Target, a DUF2190 family protein from Pseudomonadaceae: MSAQASKTREGEVLPIVSPGASRGKSALIQGTAFTSDVIQGEALYIFCQSLIHLAEGNTVSDTDAPIDARGGCYLNANRGRQVSVKLLAGEEPATVWIHEVR

Starting nanobody binder, numbered sequentially along the chain: EVQLVESGGGLVQPGGSLRLSCAASDYISSFHGVGWYRQAPGKGREFVAAIFSSGRTGYADSVKGRFTISRDNSKNTVYLQMNSLRAEDTAVYYCAAIRYGNLFRYYWGQGTQVTVSS

Structure prediction before any mutation:
Amino acid sequence: MSAQASKTREGEVLPIVSPGASRGKSALIQGTAFTSDVIQGEALYIFCQSLIHLAEGNTVSDTDAPIDARGGCYLNANRGRQVSVKLLAGEEPATVWIHEVR
Amino acid sequence: EVQLVESGGGLVQPGGSLRLSCAASDYISSFHGVGWYRQAPGKGREFVAAIFSSGRTGYADSVKGRFTISRDNSKNTVYLQMNSLRAEDTAVYYCAAIRYGNLFRYYWGQGTQVTVSS
């Protein structure tokens, strides 16, 4: 395995490690939630310029884990489950990317 | 095992201020983020504020502009400065931390009571 830098369409540099299969991409706005596709592996890579709340399952609230994924965030995940995300209050709209880790 | 110990709670008049502290038994910089949650009697736990290893901060709308989270890595401590306190801020405040790569495991403190009453 080798790690490599890559860029998104917006010109942002991804972490050295190549992301695996996509489990979702969404343009988040305040007050809305996005739920990933079903997770097939055991770890996720999540990228978002804005701070987010993240929960396992198909719902997420302001009580769920606050995550800073601007530089990318690697998280353990459970096969067969989903994760849901929403912006923290006051955060600018931003796209979230959710990928499995190779 | 990581230990988090909250302190600084108490009784305060509306409009008053308190500063909560959360001392960690491990380097505070080793966590993805450290935050504060609160729980009033008969209610669910509510996110209050978080500070991340990046230095970024986030706040619940109900406290934005009144509360400030900060950290001092040399003291392994995270602070919550609470100003302009209101009766609805009455709750047990819990410090919580999440370590890198651990989506579903929080480390929790014991809680400290904050009571805002005239």
């Amino acid at each position: 395995m080798s790690a490599q830098a890559s860029k998104t369409r917006e010109g942002e540099v991804l972490p050295i490690v190549s992301p695996g299969a996509s489990r979702g991409k969404s343009a988040l706005i305040q007050g809305t939630a996005f739920t990933s596709d079903v997770i097939q592996g055991e770890a996720l890579y999540i990228f978002c310029q804005s701070l987010i709340h993240l929960a396992e399952g198909n719902t997420v609230s302001d009580t769920d884990a606050p995550i800073d994924a601007r530089g990318g965030c690697y998280l353990n995940a459970n096969r067969g489950r989903q994760v849901s995300v929403k912006l923290l209050a006051g955060e600018e709209p931003a796209t979230v990317w959710i990928h499995e880790v190779r | 095992e990581v230990q988090l110990v909250e302190s600084g709670g108490g009784l305060v008049q509306p409009g008053g201020s308190l500063r909560l502290s959360c001392a960690a038994s491990d380097y505070i910089s080793s966590f993805h983020g450290v935050g504060w949650y609160r729980q009033a009697p008969g209610k669910g736990r509510e996110f209050v504020a978080a500070i991340f290893s990046s230095g970024r901060t986030g706040y619940a709308d109900s406290v934005k502009g009144r509360f400030t989270i900060s950290r001092d890595n040399s003291k392994n401590t995270v602070y919550l400065q609470m100003n302009s306190l209101r009766a609805e801020d009455t709750a047990v405040y819990y410090c919580a931390a999440i370590r890198y790569g651990n989506l579903f495991r929080y480390y929790w403190g014991q809680g400290t009571q904050v009571t805002v009453s005239s």

All structures and binding effects here are predicted by computation rather than measured.

## Variant 1

Q: Binder Arg56, in CDR2, forms salt bridges with target Asp68 and Glu91, while Thr57 grazes target Leu51. Does p.Arg56His + p.Thr57Trp leave binding intact?

A: No, it impairs predicted binding, so the start remains the working design. The pose shifts, and His56 hydrogen-bonds to target Asp68 and Arg70 while Trp57 adds little. Losing both salt bridges probably hurts.

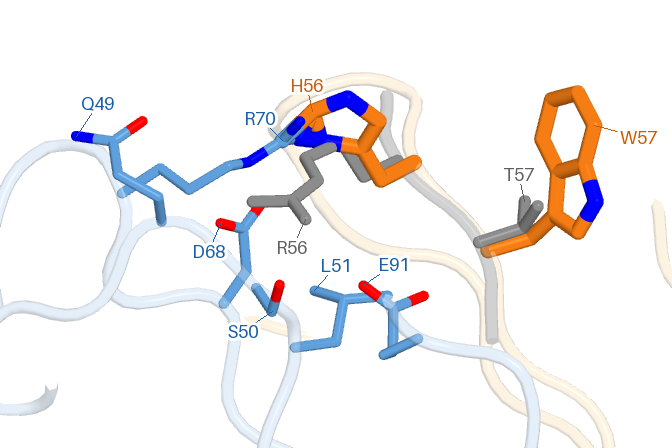
Binder p.Arg56His + p.Thr57Trp near target Asp68 and Glu91, with old side chains gray, new ones orange and target residues blue. Here and below, any dashes link polar atoms that lie close in one sampled model; the description keeps to bonds found in a majority of the models.

## Variant 2

Q: In CDR3, binder Leu103 touches target Leu54 and Leu75, and Phe104 touches target Glu56. Quick check on p.Leu103Gly + p.Phe104Tyr: gain, loss, or wash?

A: A predicted loss. Tyr104 reaches target Leu54, but Gly103 has no side chain, likely leaving hydrophobic surface uncovered.

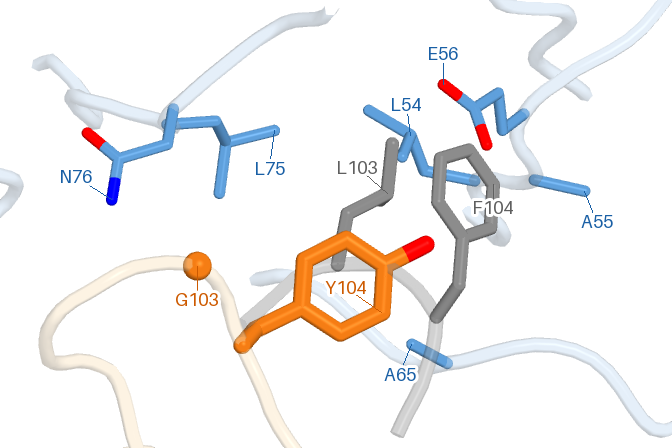
Binder p.Leu103Gly + p.Phe104Tyr near target Leu54 and Leu75, with the old binder overlaid on the new pose.

## Variant 3

Q: Binder Ile98 has no steady contact, and Gly101's backbone hydrogen-bonds to target Asn76. Would p.Ile98Leu + p.Gly101Leu compromise the binder's hold?

A: Unlikely; the modelled hold tightens, and this becomes the working design. Leu98 meets target Ala65, and Leu101 covers target Ile67 and Cys73. The added nonpolar contact plausibly outweighs the lost hydrogen bonding.

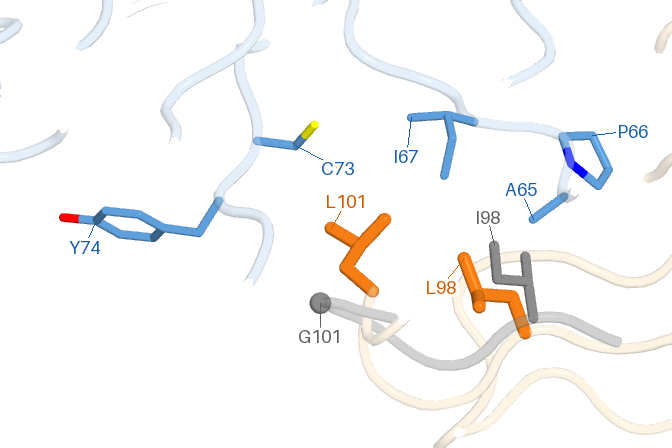
Binder p.Ile98Leu + p.Gly101Leu near target Ala65, Ile67 and Cys73, with the old binder overlaid on the new pose.

## Variant 4

Q: Binder Arg56 pairs with target Asp68 and Glu91, and Leu101 covers target Ile67 and Cys73. Is p.Arg56Ser + p.Leu101Gly a downgrade from the working design?

A: Yes, a large predicted downgrade. Ser56 hydrogen-bonds to target Asp68 and Arg70, and Gly101 to target Asn76. These bonds apparently cannot replace the salt bridges and leucine packing.

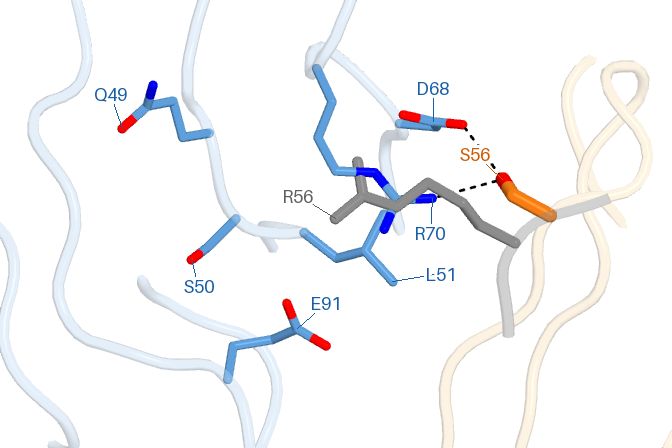
Binder p.Arg56Ser beside target Asp68, Arg70 and Glu91.

## Variant 5

Q: Binder Phe52 lies against target Leu51 and Pro66 through Asp68, while Phe104 now skims target Glu56 and Asn78. What happens to affinity with p.Phe52Asn + p.Phe104Arg?

A: Predicted affinity falls sharply, and no reliable pose emerges. Replacing two aromatic rings with polar groups may remove essential hydrophobic contact.

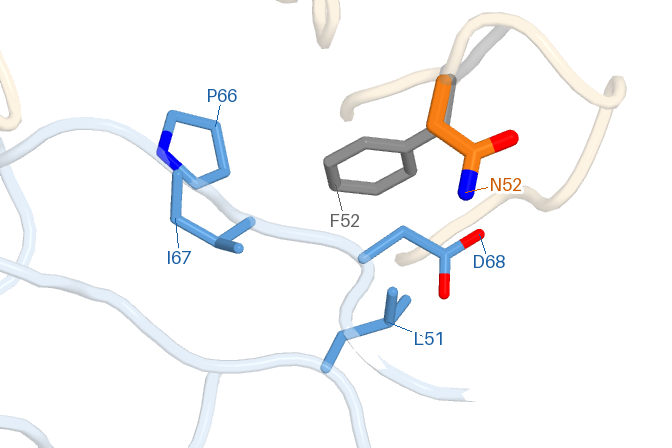
Binder p.Phe52Asn, placed on the earlier design's pose, near target Leu51 and Pro66.

## Variant 6

Q: Binder Asn102 grazes target Asn76, and Tyr106 bonds to target Thr63's backbone while touching target Asp64 through Pro66. Does p.Asn102Asp + p.Tyr106Arg leave binding intact?

A: Yes, and predicted binding improves, so both mutations are kept. Asp102 has no steady contact. Arg106 retains the bond and may suit the acidic target Asp64. Binder Leu101 leaves target Ile67 but gains a backbone-to-backbone bond with target Asn76, which could also help.

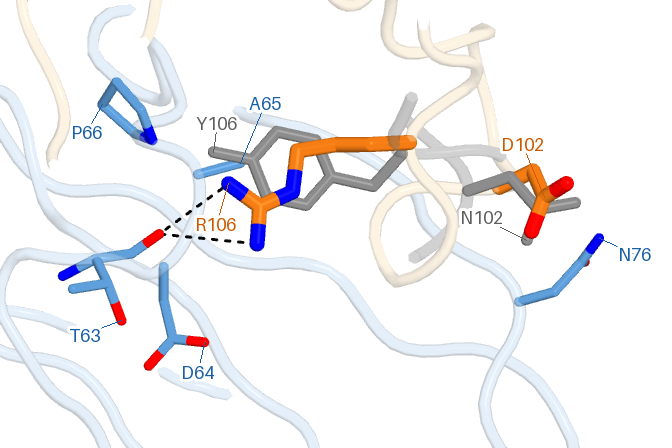
Binder p.Asn102Asp + p.Tyr106Arg with target Thr63, Asp64 and Asn76.

## Variant 7

Q: Binder His32, in CDR1, touches target Ile67 and bonds to target Asp68's backbone; Phe104 now covers target Leu54 through Glu56, Leu75 and Val83. Is p.His32Lys + p.Phe104Trp a gain, loss, or wash?

A: A large predicted loss. Lys32 loses the bond, while Trp104 bonds to target Asn76's backbone but leaves target Leu54, Leu75 and Val83. Either change could be responsible.

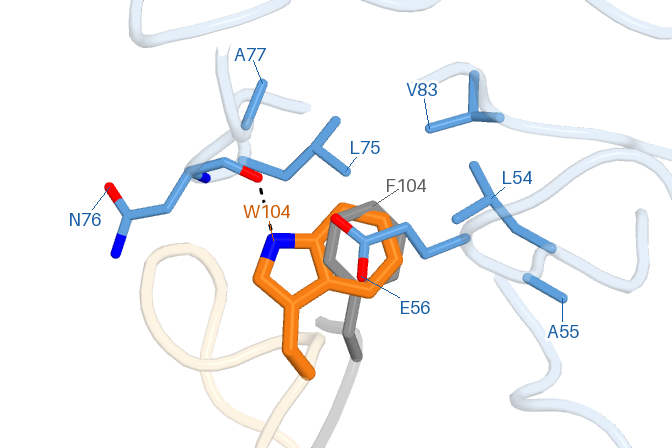
Binder p.Phe104Trp among target Leu54, Leu75 and Asn76.

## Variant 8

Q: Binder Leu98 touches target Ala65, and Phe104 covers the target's Leu54, Leu75 and Val83 patch. Would p.Leu98Arg + p.Phe104Trp compromise the hold?

A: Yes, the computed hold weakens. Both new residues keep their packing and add hydrogen bonds to the target backbone, but binder Leu101 and Arg106 lose theirs. The larger side chains may unsettle CDR3.

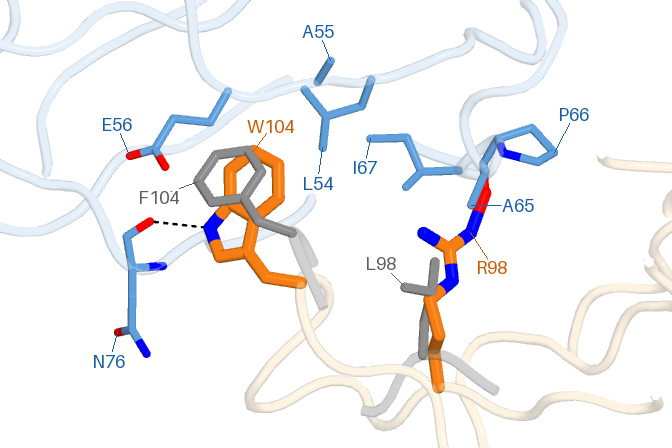
Binder p.Leu98Arg + p.Phe104Trp near target Leu54, Pro66 and Asn76.

## Variant 9

Q: Binder Ser54 hydrogen-bonds to target Asp68, and Leu101 contacts target Tyr74 and Asn76. Should p.Ser54Tyr + p.Leu101Ala count as a downgrade?

A: Yes, a steep one in the prediction. Tyr54 loses the bond and only brushes target Ser6 and Lys7. Ala101 still bonds to target Asn76 but seems too short to reach the neighboring Tyr74.

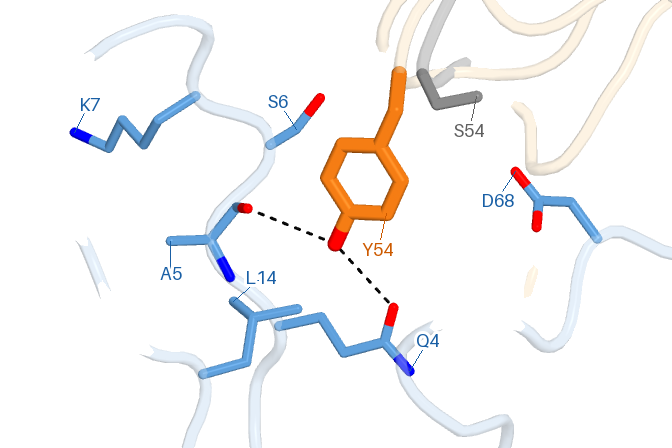
Binder p.Ser54Tyr with target Ser6, Lys7 and Asp68.

## Variant 10

Q: Binder Phe52 covers target Leu51 and Pro66 through Asp68, and Arg106 bonds to target Thr63. How does affinity respond to p.Phe52Tyr + p.Arg106Met?

A: Predicted affinity holds steady, and the working design stays. Tyr52 keeps its packing and bonds to target Pro66's backbone. Met106 loses its bond but touches that same proline, so gains and losses may cancel.

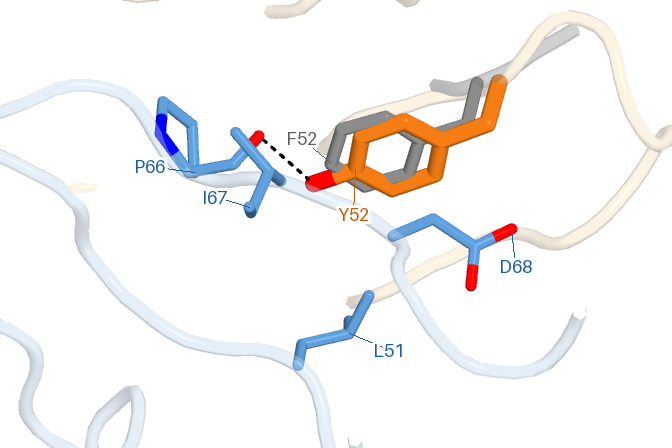
Binder p.Phe52Tyr against target Leu51 and Pro66.

## Variant 11

Q: Binder Arg56 pairs with target Asp68 and Glu91, and Arg106 contacts target Thr63 through Ala65. Does p.Arg56Met + p.Arg106Thr leave binding intact?

A: No, it severely impairs predicted binding. Met56 still packs but cannot form salt bridges, and Thr106 hardly reaches target Ala65. Both charge and reach probably matter.

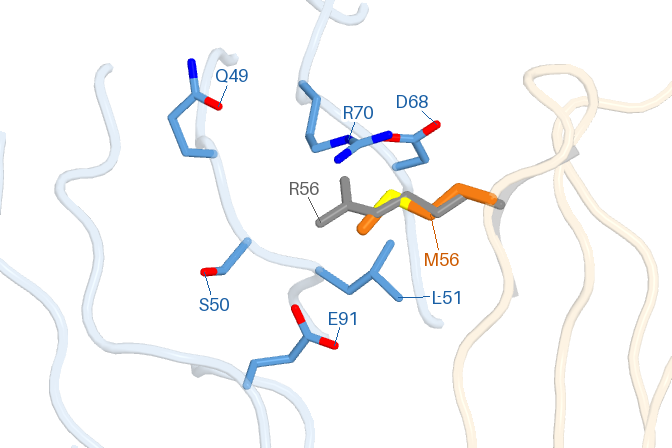
Binder p.Arg56Met beside target Leu51, Asp68 and Glu91.

## Variant 12

Q: Binder Phe31 has no steady contact, while Phe104 covers target Leu54 through Glu56, Leu75 and Val83. Quick check on p.Phe31Leu + p.Phe104Leu: gain, loss, or wash?

A: A predicted gain, and both mutations carry forward. Leu31 still lacks a steady partner, Leu104 keeps everything except target Ala55, and binder Leu103 gains target Cys73. A smaller residue 104 may let the loop settle, though neither mutation is tested alone.

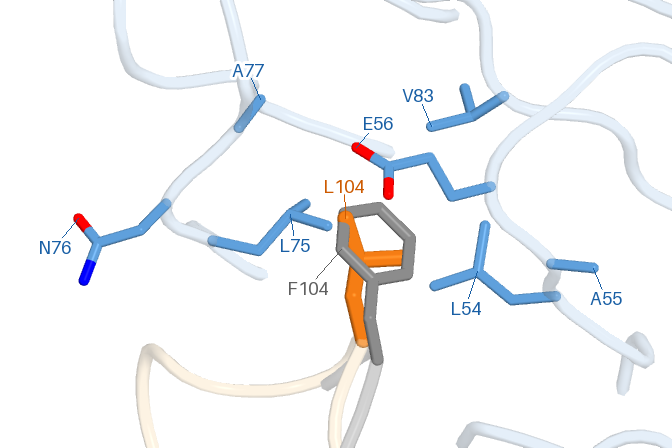
Binder p.Phe104Leu among target Leu54, Leu75 and Val83.

## Variant 13

Q: Binder His32 contacts target Ile67 and Asp68, and Leu104 covers target Leu54, Glu56, Leu75 and Val83. Would p.His32Glu + p.Leu104Phe compromise the hold?

A: Yes, the expected hold is far weaker. Glu32 loses steady contact, perhaps repelled by target Asp68, and Phe104 misses target Leu75 and Val83.

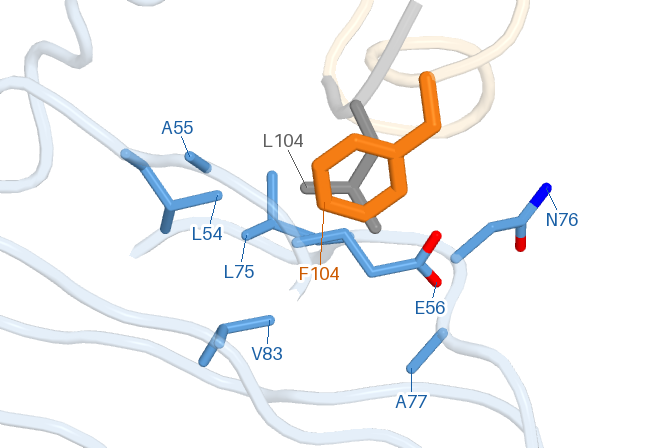
Binder p.Leu104Phe near target Leu54, Glu56 and Val83.

## Variant 14

Q: Binder Leu98 and Arg106 both touch target Ala65, and the arginine bonds to target Thr63. Is p.Leu98Ile + p.Arg106Lys a downgrade?

A: Yes, a predicted downgrade. Ile98 adds target Pro66, but Lys106 lacks the bond and binder Leu104 leaves target Val83. Positive charge alone may not replace arginine's hydrogen-bonding geometry.

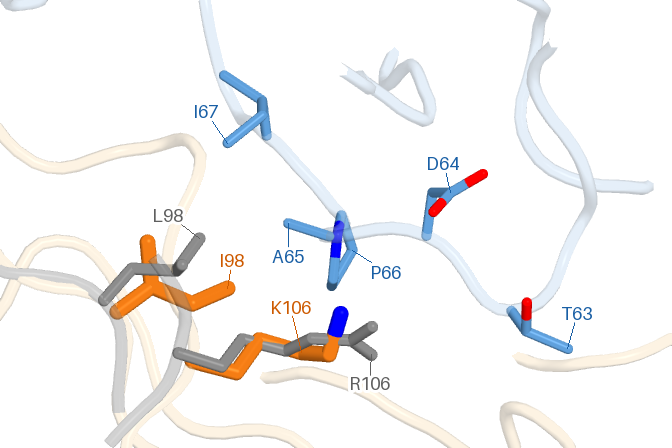
Binder p.Leu98Ile + p.Arg106Lys along target Thr63 through Ile67.

## Variant 15

Q: Binder Phe52 rests on target Leu51 and Pro66 through Asp68, and Arg106 bonds to target Thr63. What happens to affinity with p.Phe52Trp + p.Arg106Tyr?

A: Computed affinity falls steeply. Trp52 keeps its packing and bonds to target Pro66's backbone, while Tyr106 lacks arginine's bond. Similar changes are neutral in variant 10, so the contacts do not explain this drop.

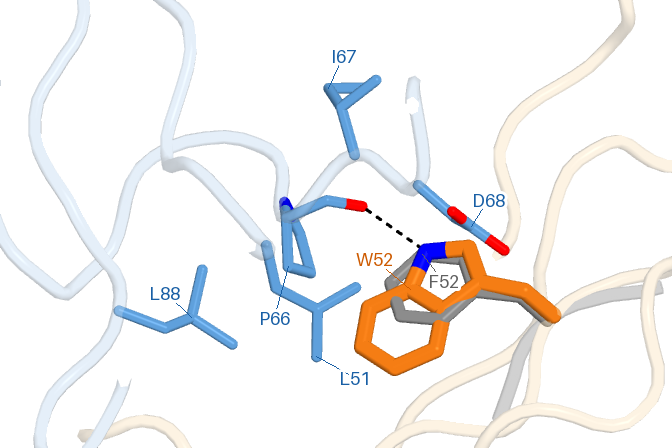
Binder p.Phe52Trp with target Leu51, Pro66 and Leu88.

## Variant 16

Q: Binder His32 and Ser54 both hydrogen-bond to target Asp68. Does p.His32Tyr + p.Ser54Arg leave binding intact?

A: Yes, predicted binding is essentially untouched, and neither mutation is adopted. Tyr32 preserves histidine's bond and its contact with target Ile67. Arg54 makes only glancing contacts, suggesting that serine's bond is dispensable here.

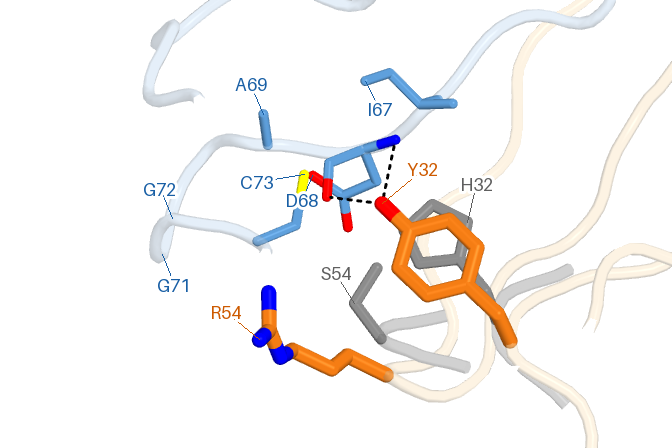
Binder p.His32Tyr + p.Ser54Arg near target Ile67, Asp68 and Gly71.

## Variant 17

Q: Binder Tyr59 skims target Leu88 and Ala89, while Leu103 covers target Ile67, Cys73 and Leu75. Is p.Tyr59Asp + p.Leu103Ala a gain, loss, or wash?

A: A heavy predicted loss. Asp59 stays peripheral, Ala103 scarcely reaches leucine's partners, and binder Leu98 and Leu104 lose contacts too. Leucine at 103 probably helps seat the whole loop.

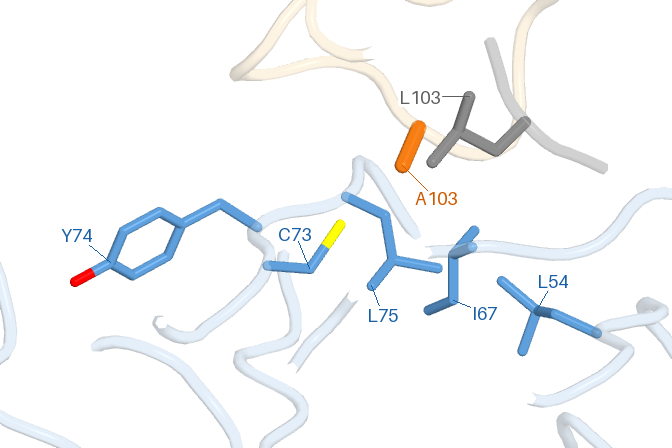
Binder p.Leu103Ala facing target Ile67, Cys73 and Leu75.

## Variant 18

Q: Binder Arg56 pairs with target Asp68 and Glu91, and Gly58 grazes target Leu51 and Leu88. Would p.Arg56Thr + p.Gly58Asp compromise the hold?

A: Yes, the modelled hold loosens. Thr56 bonds to target Arg70 but forms no salt bridges. Asp58 packs against both leucines, yet its charge sits near target Glu91, likely causing repulsion.

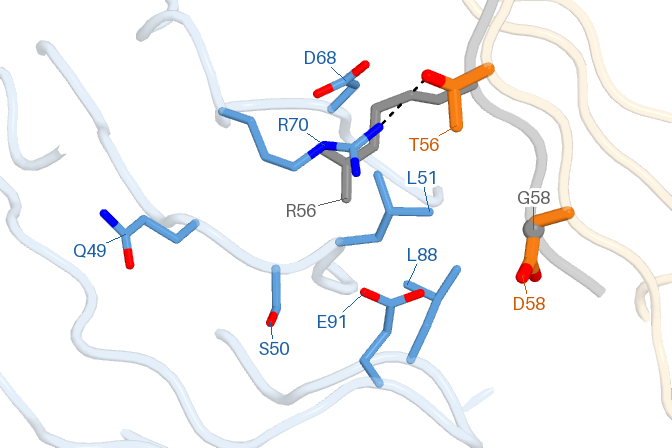
Binder p.Arg56Thr + p.Gly58Asp near target Arg70, Leu88 and Glu91.

## Variant 19

Q: Binder Leu104 covers target Leu54, Glu56, Leu75 and Val83, and Arg106 contacts target Thr63 and Ala65. Should p.Leu104Arg + p.Arg106Val be considered a downgrade?

A: Yes, a major predicted downgrade. Arg104 only brushes target Asn76 and Asn78, probably because its charge suits the largely hydrophobic patch poorly. Val106 makes no lasting contact.

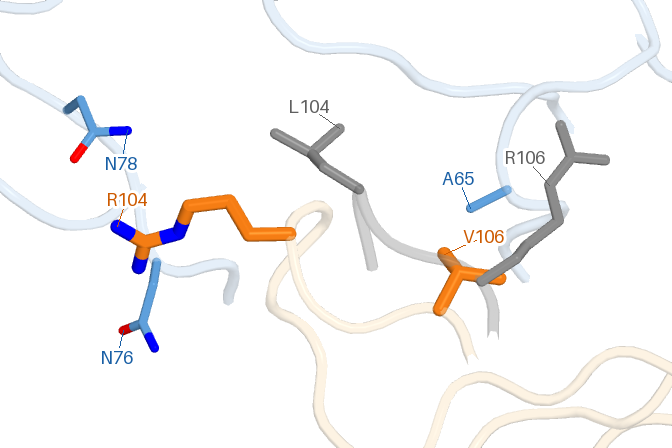
Binder p.Leu104Arg + p.Arg106Val near target Ala65, Asn76 and Asn78, with the old binder overlaid on the new pose.

## What the target wants

The best design is variant 12, which carries p.Phe31Leu + p.Ile98Leu + p.Gly101Leu + p.Asn102Asp + p.Phe104Leu + p.Tyr106Arg and is predicted to bind far better than the start.

Final sequence: EVQLVESGGGLVQPGGSLRLSCAASDYISSLHGVGWYRQAPGKGREFVAAIFSSGRTGYADSVKGRFTISRDNSKNTVYLQMNSLRAEDTAVYYCAALRYLDLLRRYWGQGTQVTVSS

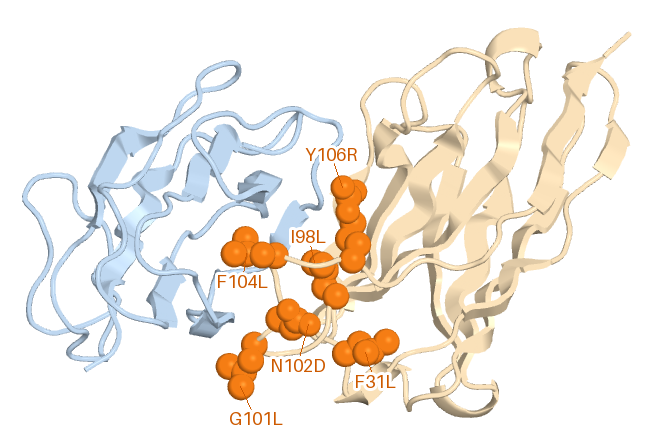
The final complex, with the target pale blue, the binder pale orange and side chains that differ from the start as orange spheres.

The predictions favor leucines across the binder's CDR3: Leu98 on target Ala65, Leu101 on target Tyr74, Leu103 on target Ile67, Cys73 and Leu75, and Leu104 on target Leu54, Leu75 and Val83. They also favor two binder arginines, Arg56 to pair with target Asp68 and Glu91 and Arg106 to bond with target Thr63's backbone. Along target Pro66 through Asp68, they prefer single rings: histidine or tyrosine at binder position 32, and phenylalanine or tyrosine at 52.

Because the mutations come in pairs, these individual preferences are inferences. On the binder, the predictions argue against replacing Arg56, shrinking Leu101 or Leu103, putting lysine or glutamate at 32, using asparagine or tryptophan at 52, and placing arginine or tryptophan at 104.